The starting design was a 73-residue minibinder whose two helices lay against a type II toxin-antitoxin system RelE/ParE family toxin from Aeromicrobium sp. The structures and binding changes described here all came from prediction, and none was measured at the bench.

Target sequence: MSDFRLSSAAEDGIVNILRQSHEVFGERVRLAYEALLTTSLHDAARHRDQPDIAIRRPELGDDVYVWHLRRSRDRSPGGAVKQPRHFVVYKIERDTILIGRVLHDSMELSRHFDDTAWE

Starting binder: DERERREREFKARIIRLLRELLLALRAIMDGGGSSDDEEYEAALREYEKASERLKRAFLRWYDFERQQRQERS

Here is the predicted structure of the unmutated complex.
């Protein structure tokens, strides 16, 4: 089950999303974001066995993909996040899913993504 | 320094518990085709336990931050 890794930037992004959701919307919404994020990481990891679900973003690098959290909304327990605004940026090396960033969809990708994102 | 160290410790705990939540979620979703309702319900209970642990970790971090701000003001 250790078939995916979170970069330091991805960890920071996840924590910030959860803390901000609590500060702005309260605990119930944060719990829904916890469920949505874990469901989204699970769904993105399915790429390893089902590559037809992948959405490429080659402008960010070779074999770079995205998974918008809205794609996991209906599979997420709890269901309180009606319009998720984040996406996961990831790539696959061998059998490992590398999560580089979790970003708000209003951000310019080239400004927030560089070579250190995968570390 | 000490404050930054405590924040890193809280963050690391959140990430570890989030990984545990993900594992519990996978047990539900990968076993959802099972015909055994007791296994499904047990997996749901494990997810709820993992979710509760993650909730407590966030609440402890929020309490720590509030105490720090009150002591500094």

The binder's first helix ran across the target's helices, with Lys11 pairing with target Asp12 and Ile15 touching target Glu11 and Val15. Leu18, Leu21, Leu22 and Leu25 gathered around target Thr38, and Met29 lay near target His42. From the second helix, Tyr47 reached target Pro77, Leu54 met target Glu34, and Phe58, Trp61, Tyr62 and Glu65 covered the area around target Arg19 and His22. Each trial was compared with the parent, meaning the best design up to that point.

Trial 1, I15K, gave a design expected to be a weaker binder. The isoleucine had rested against target Glu11 and Val15, whereas the lysine left both and formed a salt bridge with target Asp12. The binder's Lys11 had already been pairing with that aspartate, so another positive charge probably added too little to repay the loss of a branched, nonpolar side chain. The mutation was dropped.

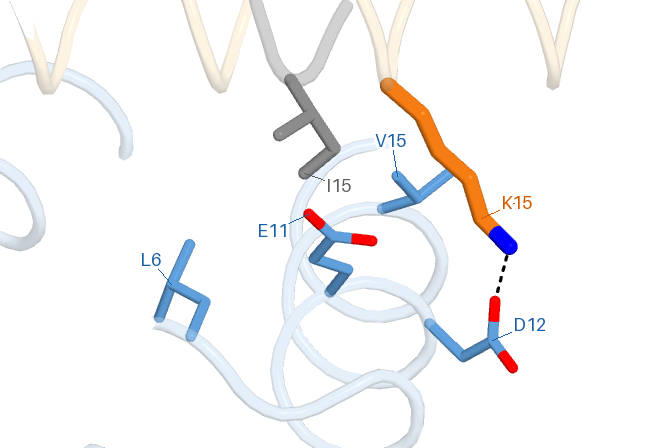
I15K, with the old side chain in gray, the new one in orange, and target Leu6, Glu11, Asp12 and Val15 in blue. Here and below, any dashes link polar atoms that lie close in one sampled model; some don't hold up in repeat predictions, and the text doesn't count them.

Trial 2 was M29L, and the prediction was for a stronger binder. Near the end of the first helix, the methionine had touched target Thr39, His42 and Arg75, while the leucine touched only His42. Elsewhere, binder Leu22 and Leu25 made new contacts with that histidine and binder Ser51 hydrogen-bonded to target Glu34, though other contacts disappeared. These exchanges did not clearly explain the gain, but leucine's lower flexibility may have helped. This variant became the parent.

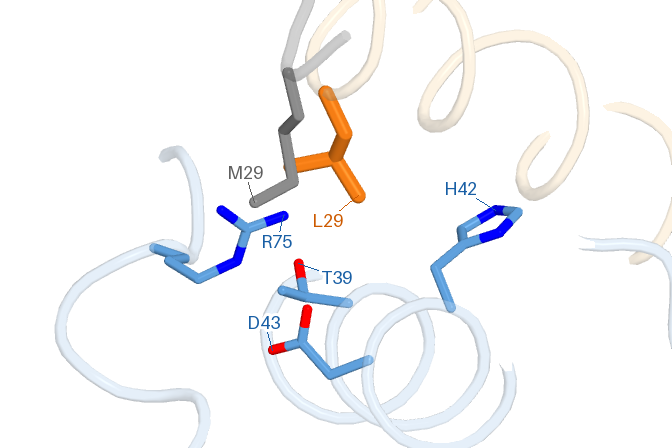
M29L beside target Thr39, His42, Asp43 and Arg75.

With L21H in trial 3, the design was expected to be a far weaker binder. Leu21 had lain against target Glu34, and the histidine variant could not be placed reliably on the target. A polar ring may have been a poor substitute in the row of leucines along the first helix. The leucine stayed.

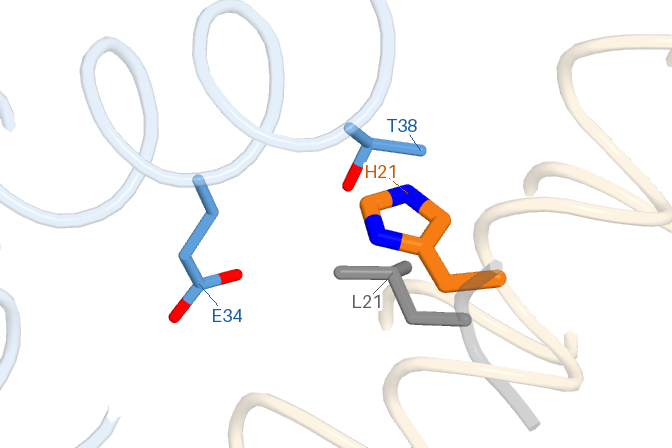
L21H with target Glu34 and Thr38.

Trial 4 tested L54Y, which came out as a much weaker binder in the prediction. Leu54 had met target Glu34 from the second helix. With tyrosine there, the model settled on no dependable arrangement, so the new contacts were unknown. The larger ring may have crowded the place where both binder helices met the target, and it was not kept.

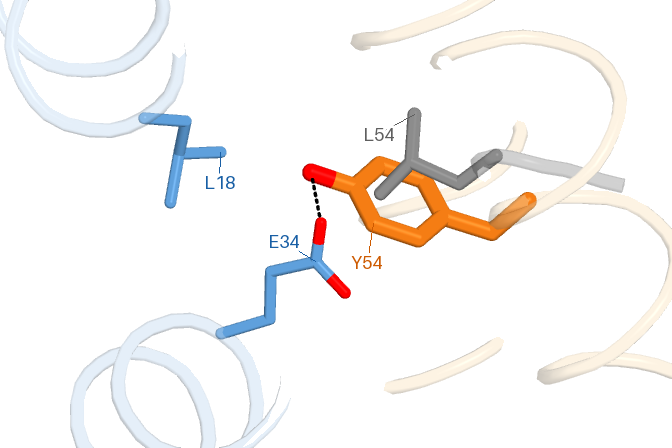
L54Y with target Leu18 and Glu34.

L59R, in trial 5, was expected to make a stronger binder. The leucine on the second helix had only grazed target His22, and the arginine made no lasting contact with the target. Binder Leu18 and Leu21 regained contact with target Thr38, while some contacts with target Glu11 and His42 went away. Any benefit was probably indirect, perhaps because a charged side chain suited this peripheral position better than a greasy one. The parent now carried M29L and L59R.

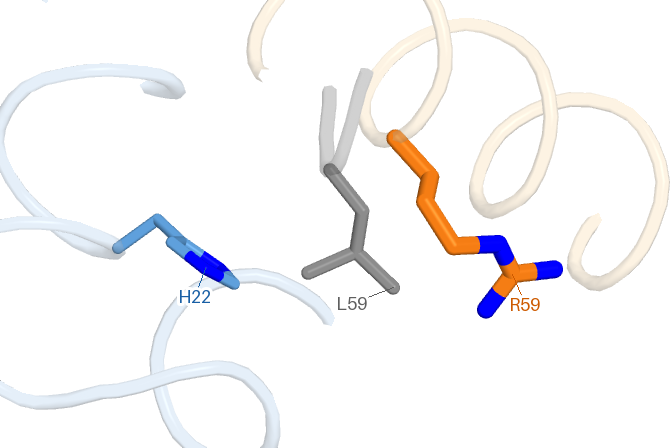
L59R near target His22.

Trial 6 introduced K11M, and a far weaker binder was predicted. Lys11 had formed a salt bridge with target Asp12. Methionine has a similar shape but no charge, and the variant's position on the target became uncertain. That suggested the charge pair helped locate this end of the first helix, and the parent kept its lysine.

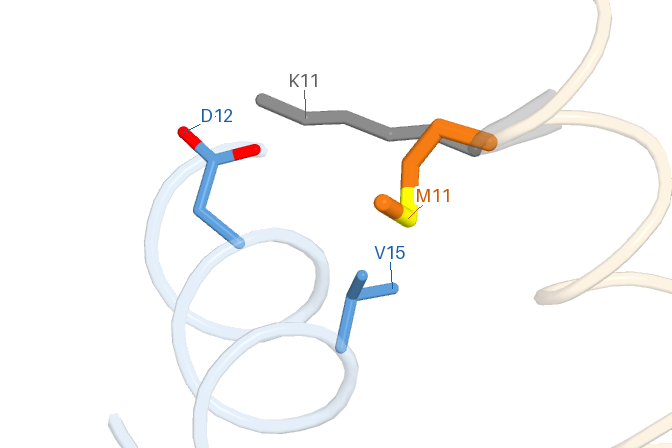
K11M laid onto the parent's pose, with target Asp12 and Val15.

In trial 7, L18P left the design expected to be a much weaker binder. Leu18 had rested on target Thr38 from the middle of the first helix, and no trustworthy complex emerged for the variant. Proline cannot donate the backbone hydrogen bond a helix needs, so it probably distorted the helix as well as removing the leucine's contact. It was discarded.

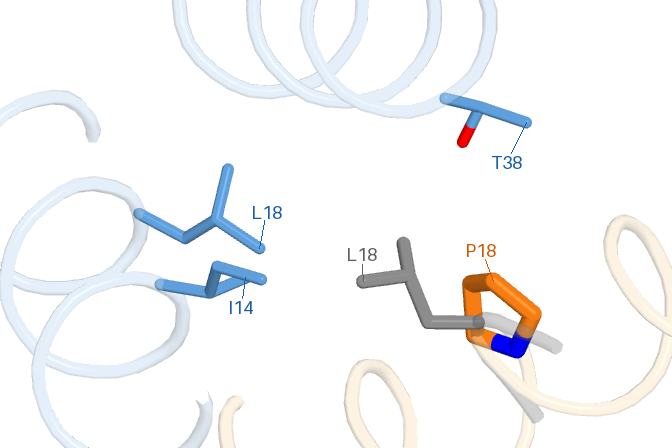
L18P with target Ile14, Leu18 and Thr38.

The trial 8 mutation, Y47P, was also predicted to give a far weaker binder. The tyrosine had spanned target Ala35 and Pro77, and without it the model could not dock the binder with any certainty. Proline both removed a broad ring and put a helix breaker into the second helix, and the trial could not separate those effects. Tyr47 remained.

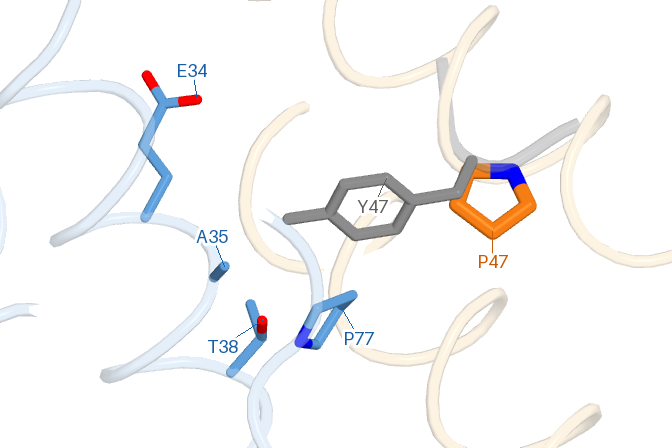
Y47P laid onto the parent's pose, with target Glu34, Ala35, Thr38 and Pro77.

Trial 9 tried L29H, for which the expectation was a weaker binder. In the current parent, Leu29 reached target Thr39, His42 and Arg75, while the histidine touched only His42. Binder Glu65 also came close to the like-charged target Glu23. Since leucine had won in trial 2 with equally limited reach, side-chain character probably mattered more, with a compact nonpolar group preferred to a polar ring. Leu29 was retained.

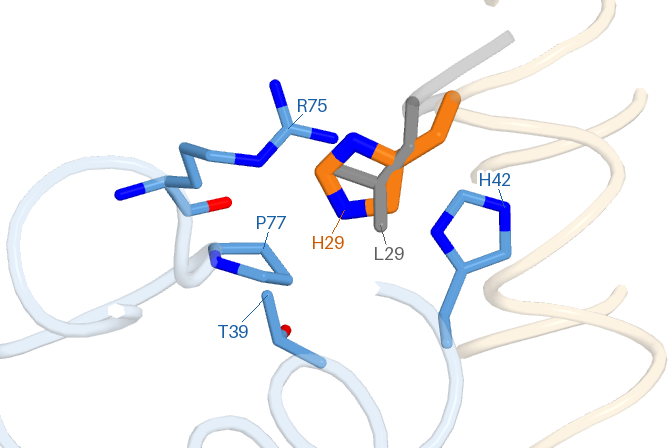
L29H among target Thr39, His42, Arg75 and Pro77.

For trial 10 the mutation was L22M, and the result was expected to be a weaker binder. Leu22 had touched target Phe4 and Thr38, and the methionine kept both and added target Leu41. However, binder Leu18 lost target Thr38, and binder Glu65 again approached target Glu23. The extra reach may not have paid for a more flexible side chain, though the contacts left the cause unclear. The parent was unchanged.

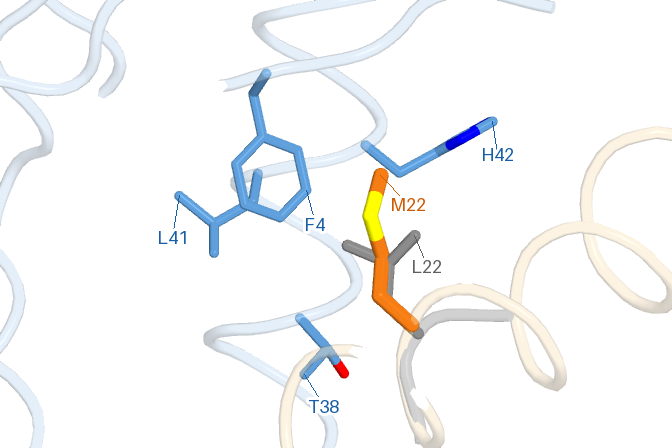
L22M with target Phe4, Thr38, Leu41 and His42.

Trial 11, K11H, produced what was expected to be a far weaker binder. The lysine's salt bridge to target Asp12 was again at stake, and again the variant had no reliable placement. Histidine is shorter than lysine and mostly uncharged at neutral pH. Together with the methionine result, this pointed to a need for both length and positive charge, so Lys11 stayed.

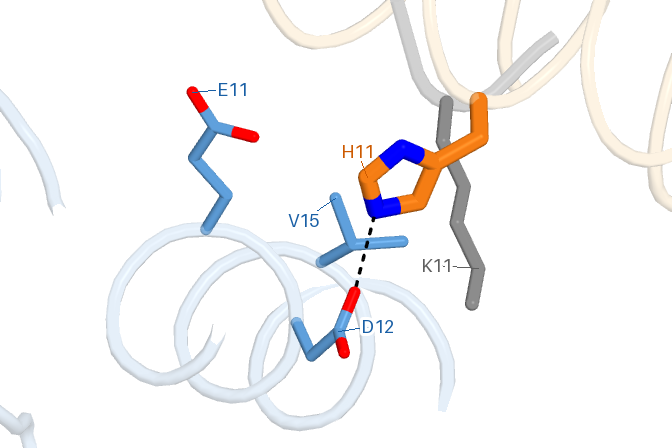
K11H with target Glu11, Asp12 and Val15.

A much weaker binder was predicted for Y62Q in trial 12. Tyr62 had lain against target His22, and the glutamine kept that contact and even added a hydrogen bond to it. Farther away, binder Tyr47 lost target Ala35. The contacts did not account for so large a drop, but a flat aromatic face may have served the histidine better than an exposed hydrogen bond that competed with water. The tyrosine was kept.

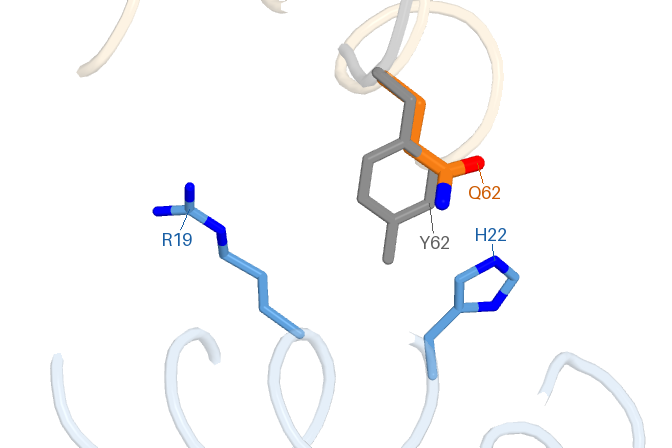
Y62Q with target Arg19 and His22.

Trial 13 made L25P, and this design was expected to be a far weaker binder. Leu25 had bridged target Thr38, Thr39 and Pro77, whereas the proline held no consistent contact. The binder shifted, and its Leu18 and Leu21 came away from target Thr38. New polar contacts with target Glu11, Thr39 and His42 evidently did not make up for the lost packing and a probably strained helix. The mutation was set aside.

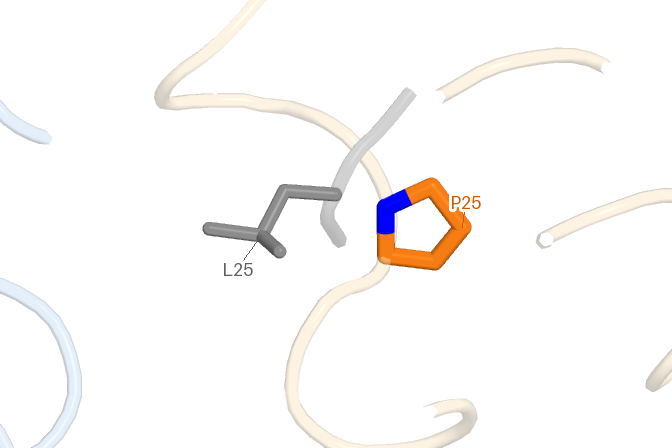
L25P, with the parent binder laid onto the new pose and no target residue close enough to be drawn.

After L21I in trial 14, the design was expected to bind about as well as the parent. The isoleucine kept the leucine's contact with target Thr38 but lost the one with Glu34. Elsewhere, binder Glu7 and Phe10 picked up target Arg19 as binder Trp61 let go of it. Set beside the histidine result, this suggested that position 21 needed an aliphatic side chain but tolerated a change of branching. With no gain, Leu21 stayed.

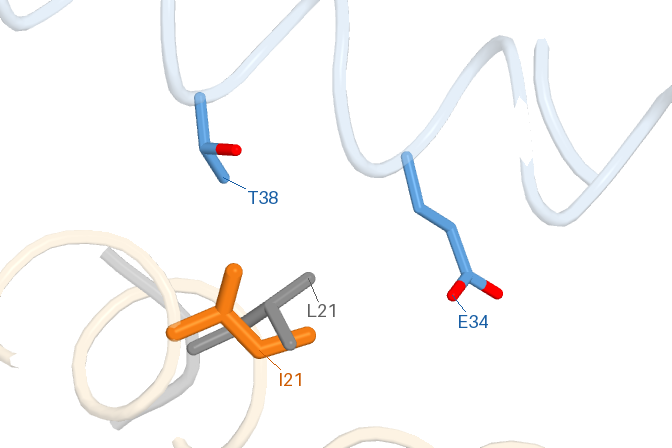
L21I with target Glu34 and Thr38.

Trial 15 reversed a charge with E65K, making a far weaker binder by prediction. Glu65 on the second helix had formed a salt bridge with target Arg19, and the lysine found no stable partner. The binder moved, loosening its leucines' contacts with target Thr38 and Thr39. Replacing attraction to the arginine with repulsion was the likely cause, and the glutamate was retained.

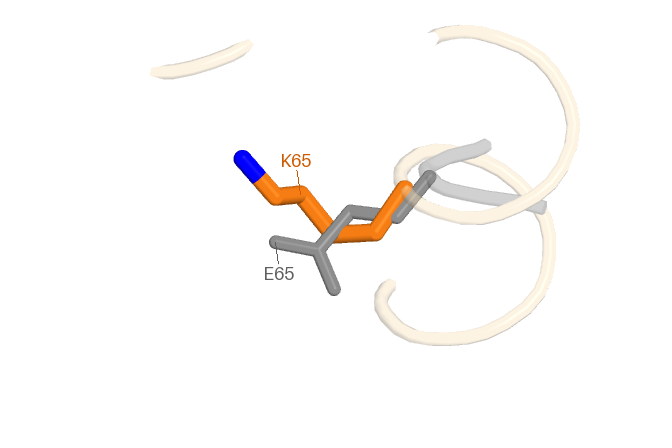
E65K, with the parent binder laid onto the new pose and no target residue near enough to be shown.

In trial 16, L25Y was expected to yield a weaker binder. The tyrosine kept the leucine's contacts with target Thr38, Thr39 and Pro77 and added His42. However, binder Tyr47 lost target Ala35 and Pro77, and binder Leu18 lost target Thr38. The larger ring seemed to gain its place at its neighbours' expense, so Leu25 was left as it was.

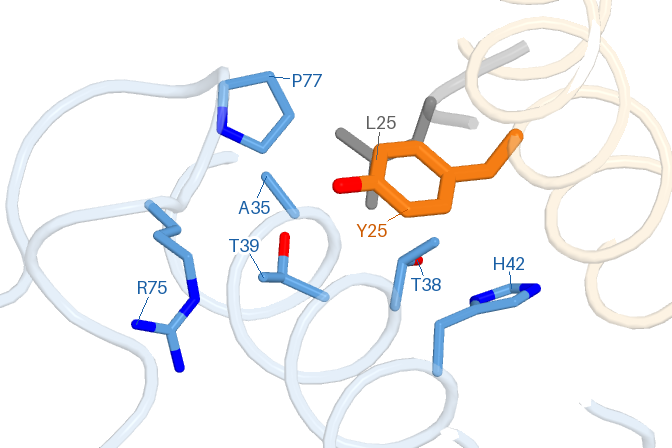
L25Y with target Ala35, Thr38, Thr39, His42, Arg75 and Pro77.

Trial 17 was L22Y, and the design was expected to be a far stronger binder. Where the leucine had touched target Phe4 and Thr38, the tyrosine also reached Leu41, His42 and Asp3, and hydrogen-bonded to the aspartate. Binder Arg19 and Arg26 gained contacts with target Phe4 and His42 respectively, although binder Tyr47 lost Ala35 and Pro77 and binder Leu21 lost Thr38. Methionine had also reached Leu41 without benefit, so the rigid ring and its polar tip probably made the difference. The mutation was kept.

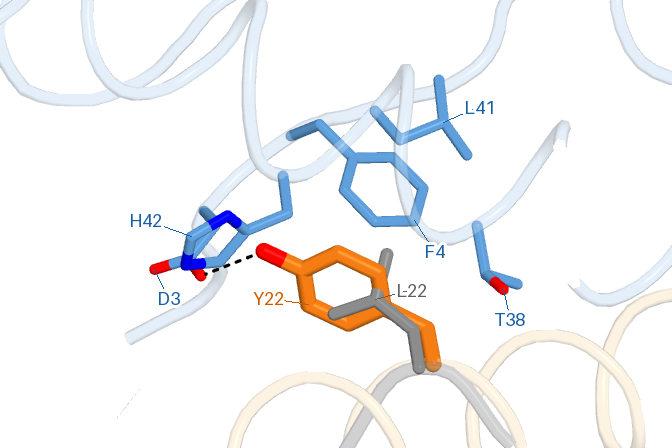
L22Y with target Asp3, Phe4, Thr38, Leu41 and His42.

The best design overall carried L22Y, M29L and L59R. It had a confidently modelled interface and was expected to be a far stronger binder than the starting design.

Final binder: DERERREREFKARIIRLLRELYLALRAILDGGGSSDDEEYEAALREYEKASERLKRAFRRWYDFERQQRQERS

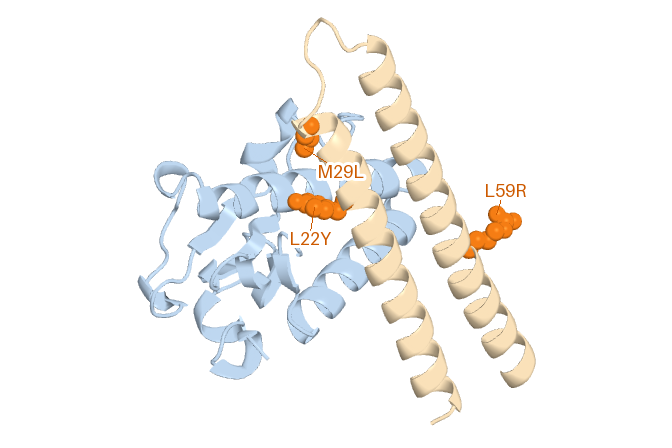
The whole final complex, with the target in pale blue, the binder in pale orange and the side chains changed from the start as orange spheres.

For this target, the predictions favored an intact first helix with aliphatic side chains at binder positions 15, 18, 21, 25 and 29, running from target Val15 past Thr38 to His42. Position 22 did best with tyrosine, which covered the patch around target Phe4 and Leu41 while hydrogen-bonding to Asp3. Complementary charges flanked this surface, with binder Lys11 facing target Asp12 and binder Glu65 facing target Arg19. On the second helix, the predictions favored leucine at 54 against target Glu34, tyrosine at 62 against target His22, and arginine over leucine at the peripheral position 59.

The changes to avoid were prolines in either helix, loss or reversal of those charges, polar replacements at 15, 21, 29 or 62, and bulky rings at 25 or 54. An added contact or hydrogen bond was not enough on its own, since several variants gained one and were still predicted to bind more weakly.